The starting design is a 68-residue minibinder that rests its first and third helices against a DsrE family protein from Ferroplasma sp. Nothing here has been assayed: the structures and all effects on binding are computed predictions.

Target sequence: MGSEDYLITLISGNDSTRVDEATIVATGLAEKMGATSVTLLFIGSSIETLNKYDPRSLIISTKIEELKKAKIKIMACPVAMEYYHITESDLLYYDCDKIPGGKVIADANKAGHTILTF

Starting binder: NIERYMYKAAGTADSVMPIPDAGERRRRFEQGLADVRRSGLSEADKALVIEHAEGWFATQLRRLEAAQ

Predicted complex (target, then binder):
Amino acid sequence: MGSEDYLITLISGNDSTRVDEATIVATGLAEKMGATSVTLLFIGSSIETLNKYDPRSLIISTKIEELKKAKIKIMACPVAMEYYHITESDLLYYDCDKIPGGKVIADANKAGHTILTF
Amino acid sequence: NIERYMYKAAGTADSVMPIPDAGERRRRFEQGLADVRRSGLSEADKALVIEHAEGWFATQLRRLEAAQ
């Protein structure tokens, strides 16, 4: 039952290839492999790719409609946002859940979700 | 096309942050946007690049001020 739930954690935003790969894996899990839920969690410097004014965000912004169509949940770590001085109005996903990354990971682990890290 | 100008304008925003005078910092940033204004981009794309550059400039200012 719970083996179909995935948490994909993104730590570093400096490698656009890793960010791109994470979105491809997320979409494949959601659309082709029949996952019940897929969440992309942005922690560490990956949070910068969610800042709509950061050019690095183009890797995500060009995929927003694809991610929404696949019903992929986006979560932004507010600790990372504070460290990188990113406000809620800066986010590409202004209605995304903002929950501390450690809590998201701990809850997913307790729930038996599959956790992948990029 | 617009990606290249966005990265260039962001680089300009980064480069002016060490300038201690806020007015000169802003002036130099605005001068750096001239490449966008002279580009072959559509007017809509120019406006988009400038909007993103302004937002990134504001982000970098918040970081600079927090470090003081």

On the binder's helix 1, Glu3 and Met6 lie against target Leu58, while Tyr7 and Ala10 cover target Pro55. On helix 3, His52 and Trp56 meet the target loop from Lys52 to Asp54. Further along, Arg62 and Arg63 form salt bridges with target Asp90 and Glu48 and hydrogen bonds to the backbone of target His85 and Tyr84, respectively.

## Mutant 1: positions 3, 7, 62 and 63

Changing glutamate 3 to methionine, tyrosine 7 to asparagine, arginine 62 to leucine and arginine 63 to valine is expected to weaken the complex. The mutant cannot be placed reliably, but aliphatic side chains could make neither the arginines' salt bridges nor their hydrogen bonds. That is a plausible cost, though the helix 1 mutations may contribute.

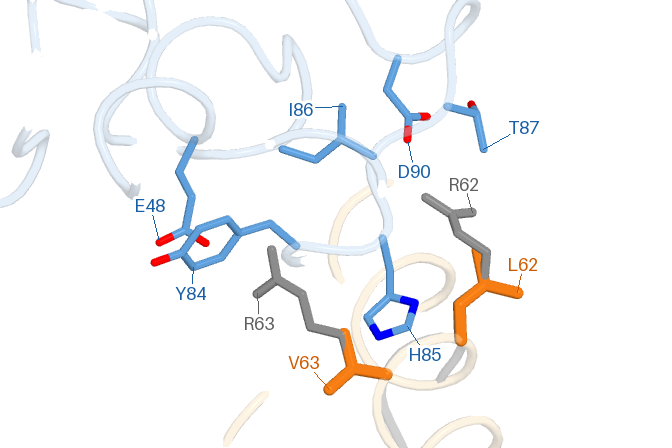
Arginine 63 to valine and arginine 62 to leucine, overlaid on the earlier pose near target Glu48 and Asp90, with old side chains gray, new ones orange and target residues blue. Here and below, any dashes link polar atoms that lie close in one sampled model; the text follows the consensus of the predictions, so the two can differ.

## Mutant 2: positions 51, 55, 63 and 66

With glutamate 51 to glutamine, glycine 55 to serine, arginine 63 to tyrosine and alanine 66 to threonine, the binder is predicted to fall far short of the current lead, still the starting design. Of the original residues, only Arg63 does more than graze the target. Losing its charge beside target Glu48 is my first suspect, although there is no dependable pose to check.

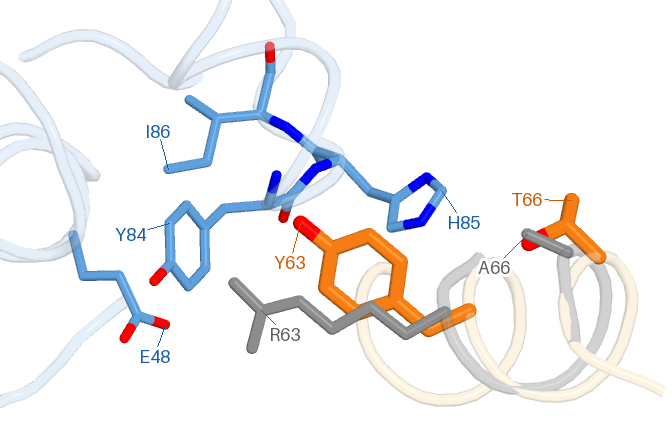
Arginine 63 to tyrosine and alanine 66 to threonine, overlaid on the earlier pose near target Glu48 and His85.

## Mutant 3: positions 3 and 63

The mutant carrying glutamate 3 to methionine and arginine 63 to glutamine is predicted to bind less tightly than the current lead. Its placement is uncertain. Glutamine can still donate hydrogen bonds but cannot form a salt bridge with target Glu48, so polarity alone may not suffice.

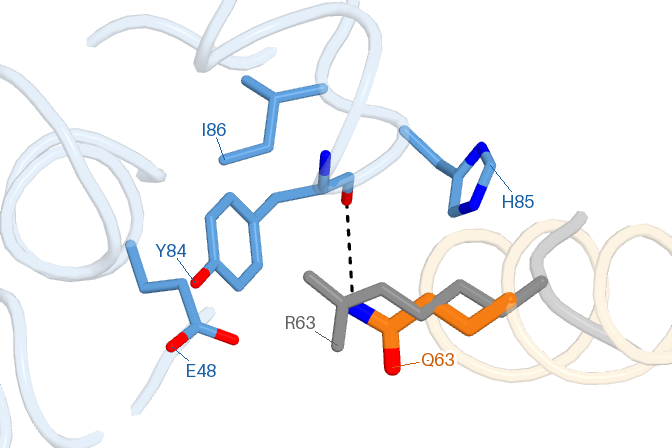
Arginine 63 to glutamine, near target Glu48, Tyr84 and His85.

## Mutant 4: positions 7 and 62

After tyrosine 7 to arginine and arginine 62 to aspartate, the modelled binder engages the target far less readily. No trustworthy pose emerges. Presumably an aspartate would repel target Asp90, while target Pro55 would lose its aromatic partner.

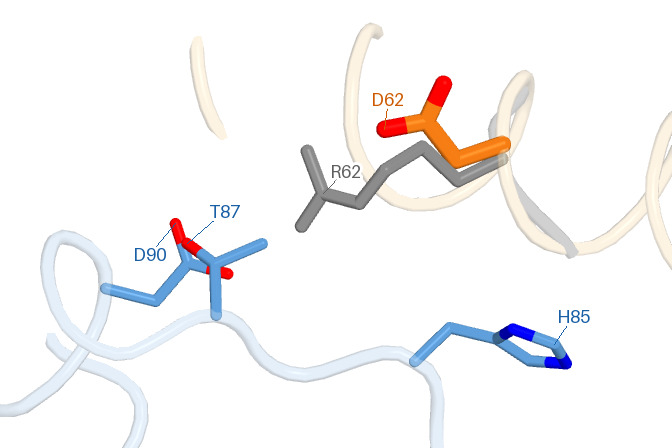
Arginine 62 to aspartate, overlaid on the earlier pose near target His85 and Asp90.

## Mutant 5: positions 55 and 56

Glycine 55 to leucine with tryptophan 56 to lysine behaves as a poorer binder in the prediction. Without a reliable pose, I can only suggest that leucine crowds target Tyr53, or that lysine is a poor substitute for the broad ring that lay against target Tyr53 and Asp54.

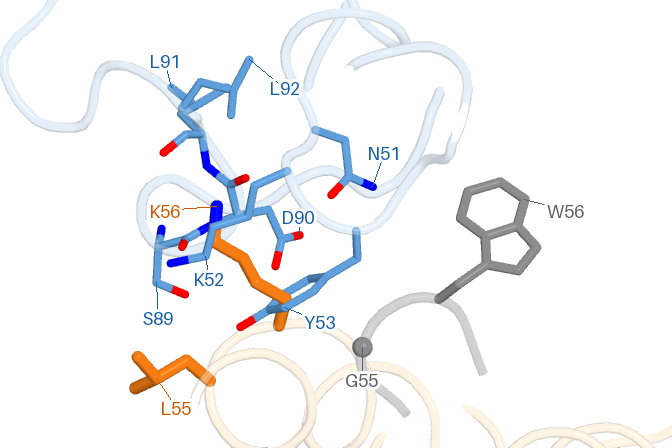
Tryptophan 56 to lysine and glycine 55 to leucine, overlaid on the earlier pose near target Lys52 and Tyr53.

## Mutant 6: position 52

Histidine 52 to phenylalanine sends predicted affinity down. The histidine leans on target Tyr53 and hydrogen-bonds to the backbone of target Lys52. Phenylalanine cannot make that bond and, with these neighbours, apparently gains too little in return, though its pose is unresolved.

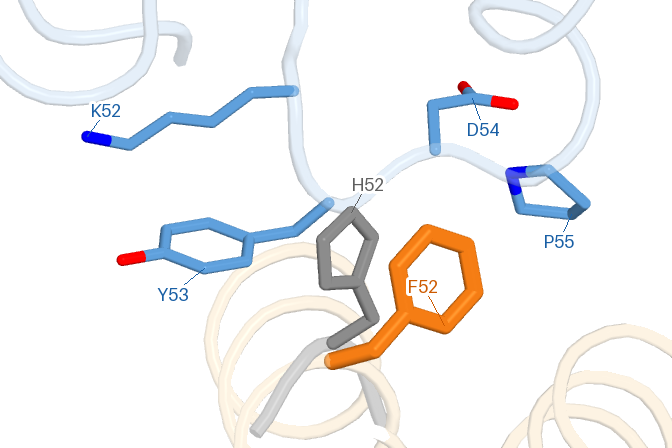
Histidine 52 to phenylalanine, beside target Lys52 through Pro55.

## Mutant 7: position 56

Tryptophan 56 to arginine is expected to weaken the complex greatly. A positive charge near target Asp54 looks attractive, yet no settled pose results. In this background, charge seemingly cannot make up for losing the ring against target Tyr53.

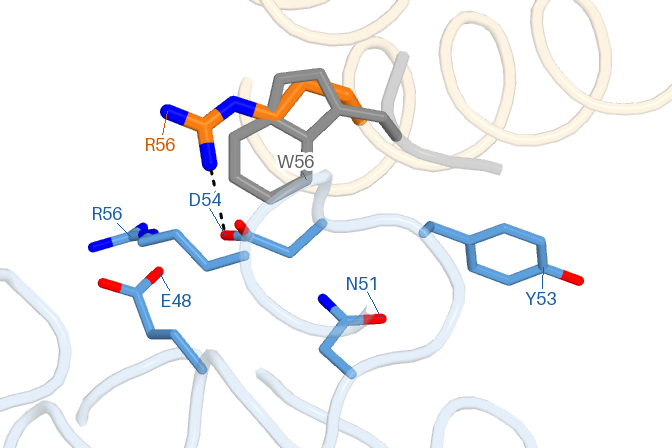
Tryptophan 56 to arginine, near target Tyr53 and Asp54.

## Mutant 8: positions 7 and 62

With tyrosine 7 to arginine and arginine 62 to tyrosine, the binder is predicted to underperform the current lead by a wide margin. The geometry is uncertain, but tyrosine cannot keep the salt bridge to target Asp90. As in mutant 4, that loss cannot be separated from the arginine introduced opposite target Pro55.

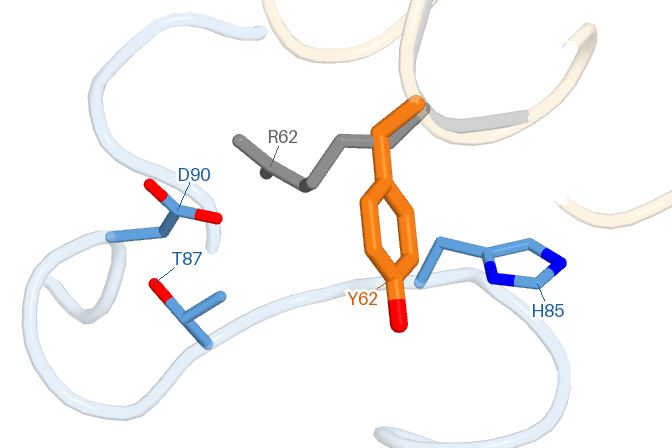
Arginine 62 to tyrosine, overlaid on the earlier pose near target His85 and Asp90.

## Mutant 9: position 56

Taken alone, tryptophan 56 to tyrosine is predicted to give tighter binding than the current lead. Tyrosine keeps the contacts with target Tyr53 and Asp54 and also reaches Pro55, although binder Met6 slips off target Leu58. The smaller ring seems to fit this loop better, and the mutant becomes the current lead.

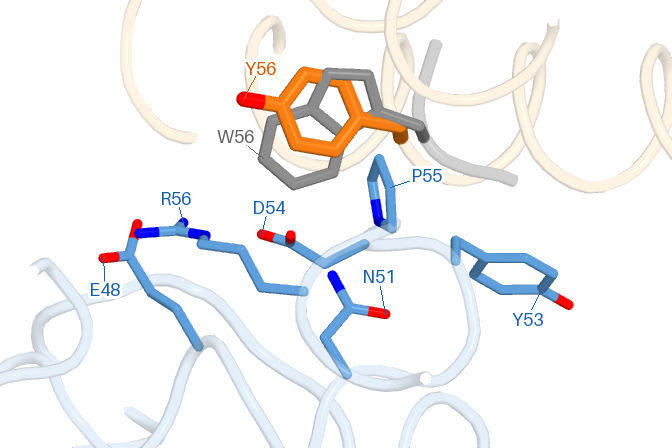
Tryptophan 56 to tyrosine, near target Tyr53, Asp54 and Pro55.

## Mutant 10: positions 52 and 59

After histidine 52 to valine and threonine 59 to arginine, the binder is expected to bind far less readily. Valine gives up both the ring against target Tyr53 and the bond to the Lys52 backbone, and a long arginine replaces the threonine that bonded to target Asn51. Either could matter, and there is no credible pose to consult.

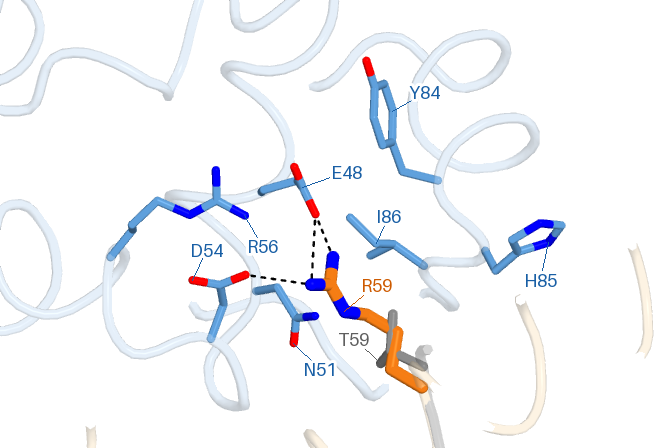
Threonine 59 to arginine, near target Glu48, Asn51 and Tyr84.

## Mutant 11: positions 2, 52, 56 and 59

Isoleucine 2 to leucine, histidine 52 to phenylalanine, tyrosine 56 to arginine and threonine 59 to valine together give an improved binder in the prediction. Phe52 loses the backbone hydrogen bond but lies along the target from Lys52 to Pro55. Binder Arg56 rests against target Tyr53, bonds to its backbone and forms a salt bridge with Asp54. Val59 trades the bond to target Asn51 for contact with Tyr53. Position 2 has no steady contact before or after, and binder Arg63 loses some packing against target Tyr84.

Phe52 and Arg56 each fared poorly alone in the starting design, so context matters. Perhaps Phe52 and Val59 supply the nonpolar cover, freeing position 56 for polar work. All four mutations carry forward.

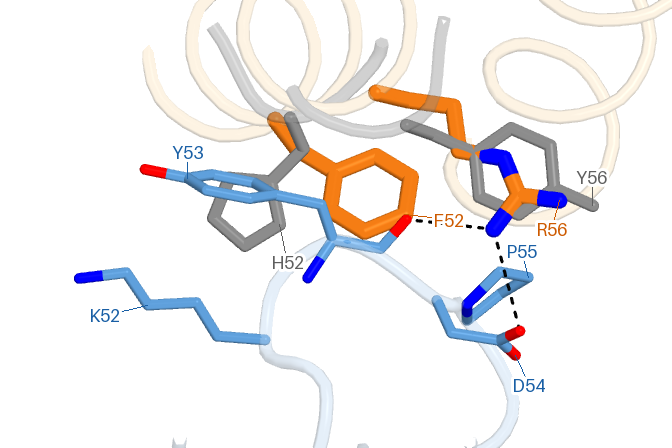
Histidine 52 to phenylalanine and tyrosine 56 to arginine, beside target Lys52 through Pro55.

## Mutant 12: positions 12 and 48

Threonine 12 to isoleucine with leucine 48 to phenylalanine is expected to strengthen the complex. Neither position touches the target consistently, before or after, so the contacts do not explain the gain. Better packing within the binder is one possibility. Both mutations join the current lead.

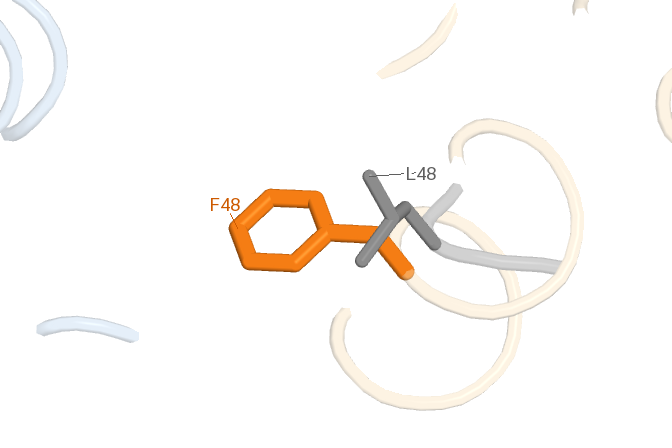
Leucine 48 to phenylalanine, with no target residue close enough to draw.

## Mutant 13: positions 52 and 62

With phenylalanine 52 to leucine and arginine 62 to glutamine, predicted binding drops far below that of the current lead. The mutant has no well-defined pose. It removes both the ring along the target's Tyr53 loop and the charge facing target Asp90, which may loosen two parts of the interface at once.

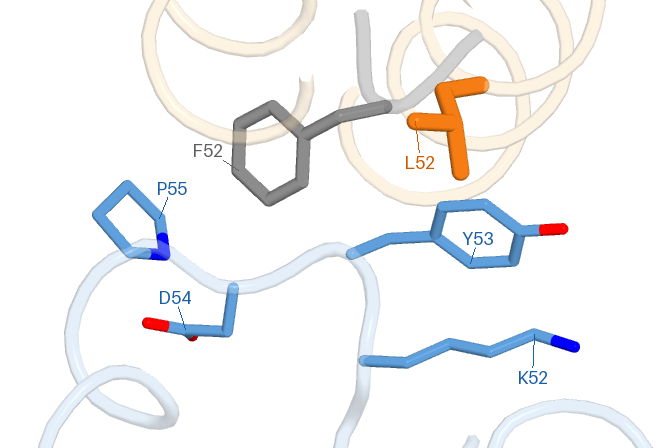
Phenylalanine 52 to leucine, beside target Lys52 through Pro55.

## Mutant 14: positions 7 and 52

The mutant pairing tyrosine 7 to arginine with phenylalanine 52 to leucine is predicted to bind far less tightly. Arg7 still meets target Pro55, but Leu52 reaches only target Tyr53, and binder Val59 loses its contact there. New contacts from binder Leu2 to target Leu58 and Met6 to Pro55 do not compensate. I suspect the thinner coverage of the loop, though Arg7 may share the blame.

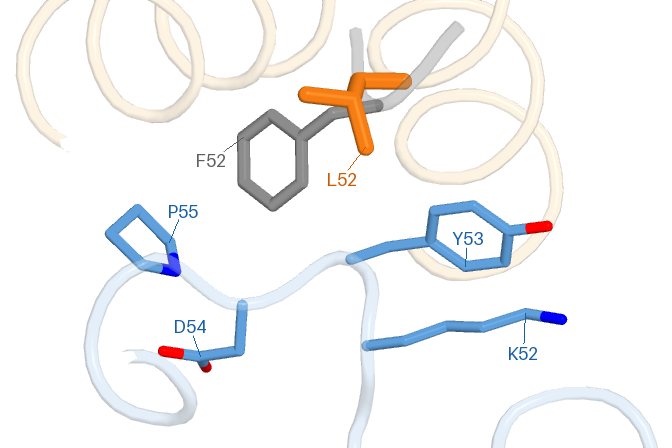
Phenylalanine 52 to leucine, with target Lys52, Tyr53, Asp54 and Pro55.

## Mutant 15: position 63

After arginine 63 to leucine, the modelled binder engages the target far less readily. Leucine still touches target His85 but forfeits the Glu48 salt bridge and the bond to the Tyr84 backbone. Although binder Leu2 gains target Leu58, binder Arg56 loses its bridge to target Asp54, and Arg62 and Ala66 lose their contacts with target His85. This single mutation suggests that Arg63 helps hold helix 3 in place.

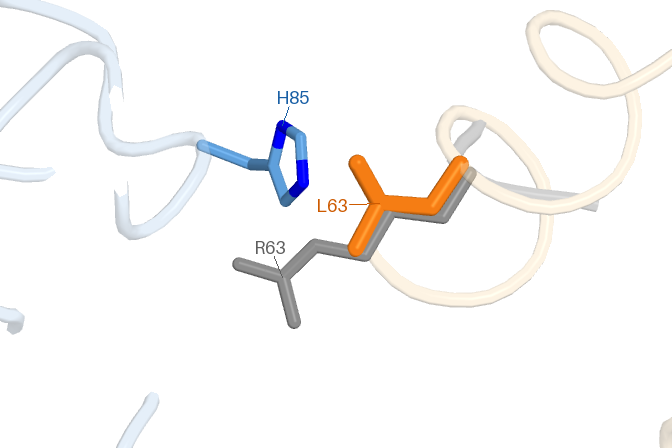
Arginine 63 to leucine beside target His85, with the old binder overlaid on the new pose.

## Mutant 16: positions 3 and 7

Glutamate 3 to aspartate with tyrosine 7 to histidine behaves as a better binder in the prediction. Asp3 stays against target Leu58 and His7 against target Pro55, while binder Leu2 now reaches Leu58 and Met6 reaches Pro55. The smaller side chains may let helix 1 settle closer. Neither mutation can be credited alone, and both carry forward.

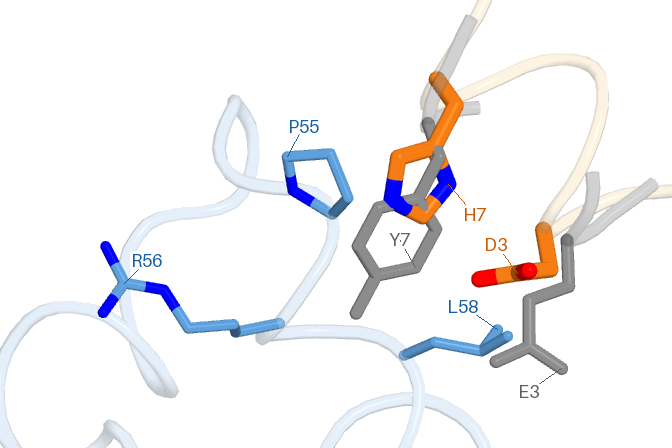
Tyrosine 7 to histidine and glutamate 3 to aspartate, near target Pro55 and Leu58.

## Mutant 17: positions 52 and 59

Phenylalanine 52 to tyrosine with valine 59 to tyrosine sends predicted affinity sharply down. Tyr52 bonds to the backbone of target Lys52 and Asp54 but leaves Pro55. Tyr59 leaves target Tyr53 to bond to the Tyr84 backbone, and binder Arg62 picks up target Thr87. However, binder Arg63 loses its links to target Tyr84 and Glu48, and binder Arg56 its bridge to target Asp54. The new hydrogen bonds appear to displace more valuable interactions.

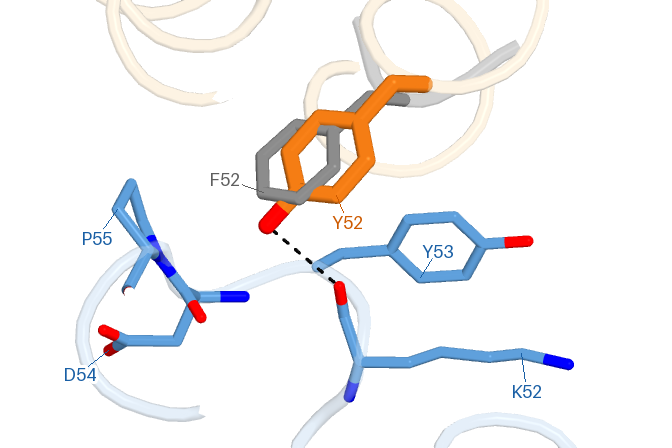
Phenylalanine 52 to tyrosine, beside target Lys52 through Pro55.

## Mutant 18: positions 7 and 51

Histidine 7 to tyrosine with glutamate 51 to valine is expected to weaken the complex greatly. Position 7 still lies against target Pro55 and position 51 still only brushes target Tyr53, so the contacts leave this drop unexplained.

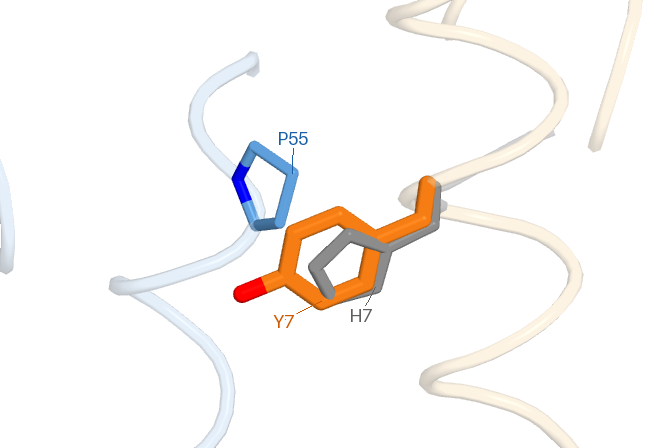
Histidine 7 to tyrosine, beside target Pro55.

## The final design and what the target favors

The best design is mutant 16, predicted to bind far better than the start. It carries Leu2, Asp3, His7, Ile12, Phe48, Phe52, Arg56 and Val59.

Final binder: NLDRYMHKAAGIADSVMPIPDAGERRRRFEQGLADVRRSGLSEADKAFVIEFAEGRFAVQLRRLEAAQ

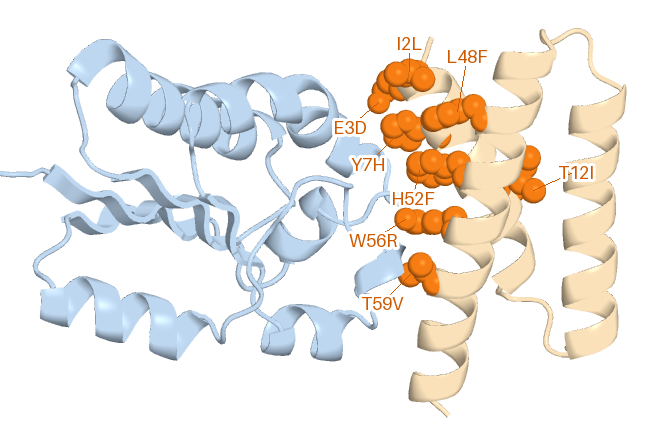
The final complex, with the target pale blue, the binder pale orange and side chains that differ from the start as orange spheres.

The predictions favor arginines at binder positions 62 and 63, pairing with target Asp90 and Glu48 and bonding to the backbone of His85 and Tyr84. Every mutant replacing either fares worse, though only Arg63 is changed alone.

Against target Tyr53 through Pro55, they favor a combination on the binder: phenylalanine at 52, arginine at 56 and a small nonpolar valine at 59. With histidine at 52 and threonine at 59, tyrosine is instead the best residue tried at 56. On helix 1, they favor compact Asp3 and His7, with Leu2, Met6 and Ala10 giving nonpolar cover to target Pro55 and Leu58. Binder Ile12 and Phe48 help as a pair without steady target contact.

The predictions argue against introducing Phe52 or Arg56 alone and, on evidence from combined mutations only, against aliphatic residues at 52, arginine at 7 and bulky residues at 59. They also disfavor extra hydrogen bonds that come at the expense of the salt bridges.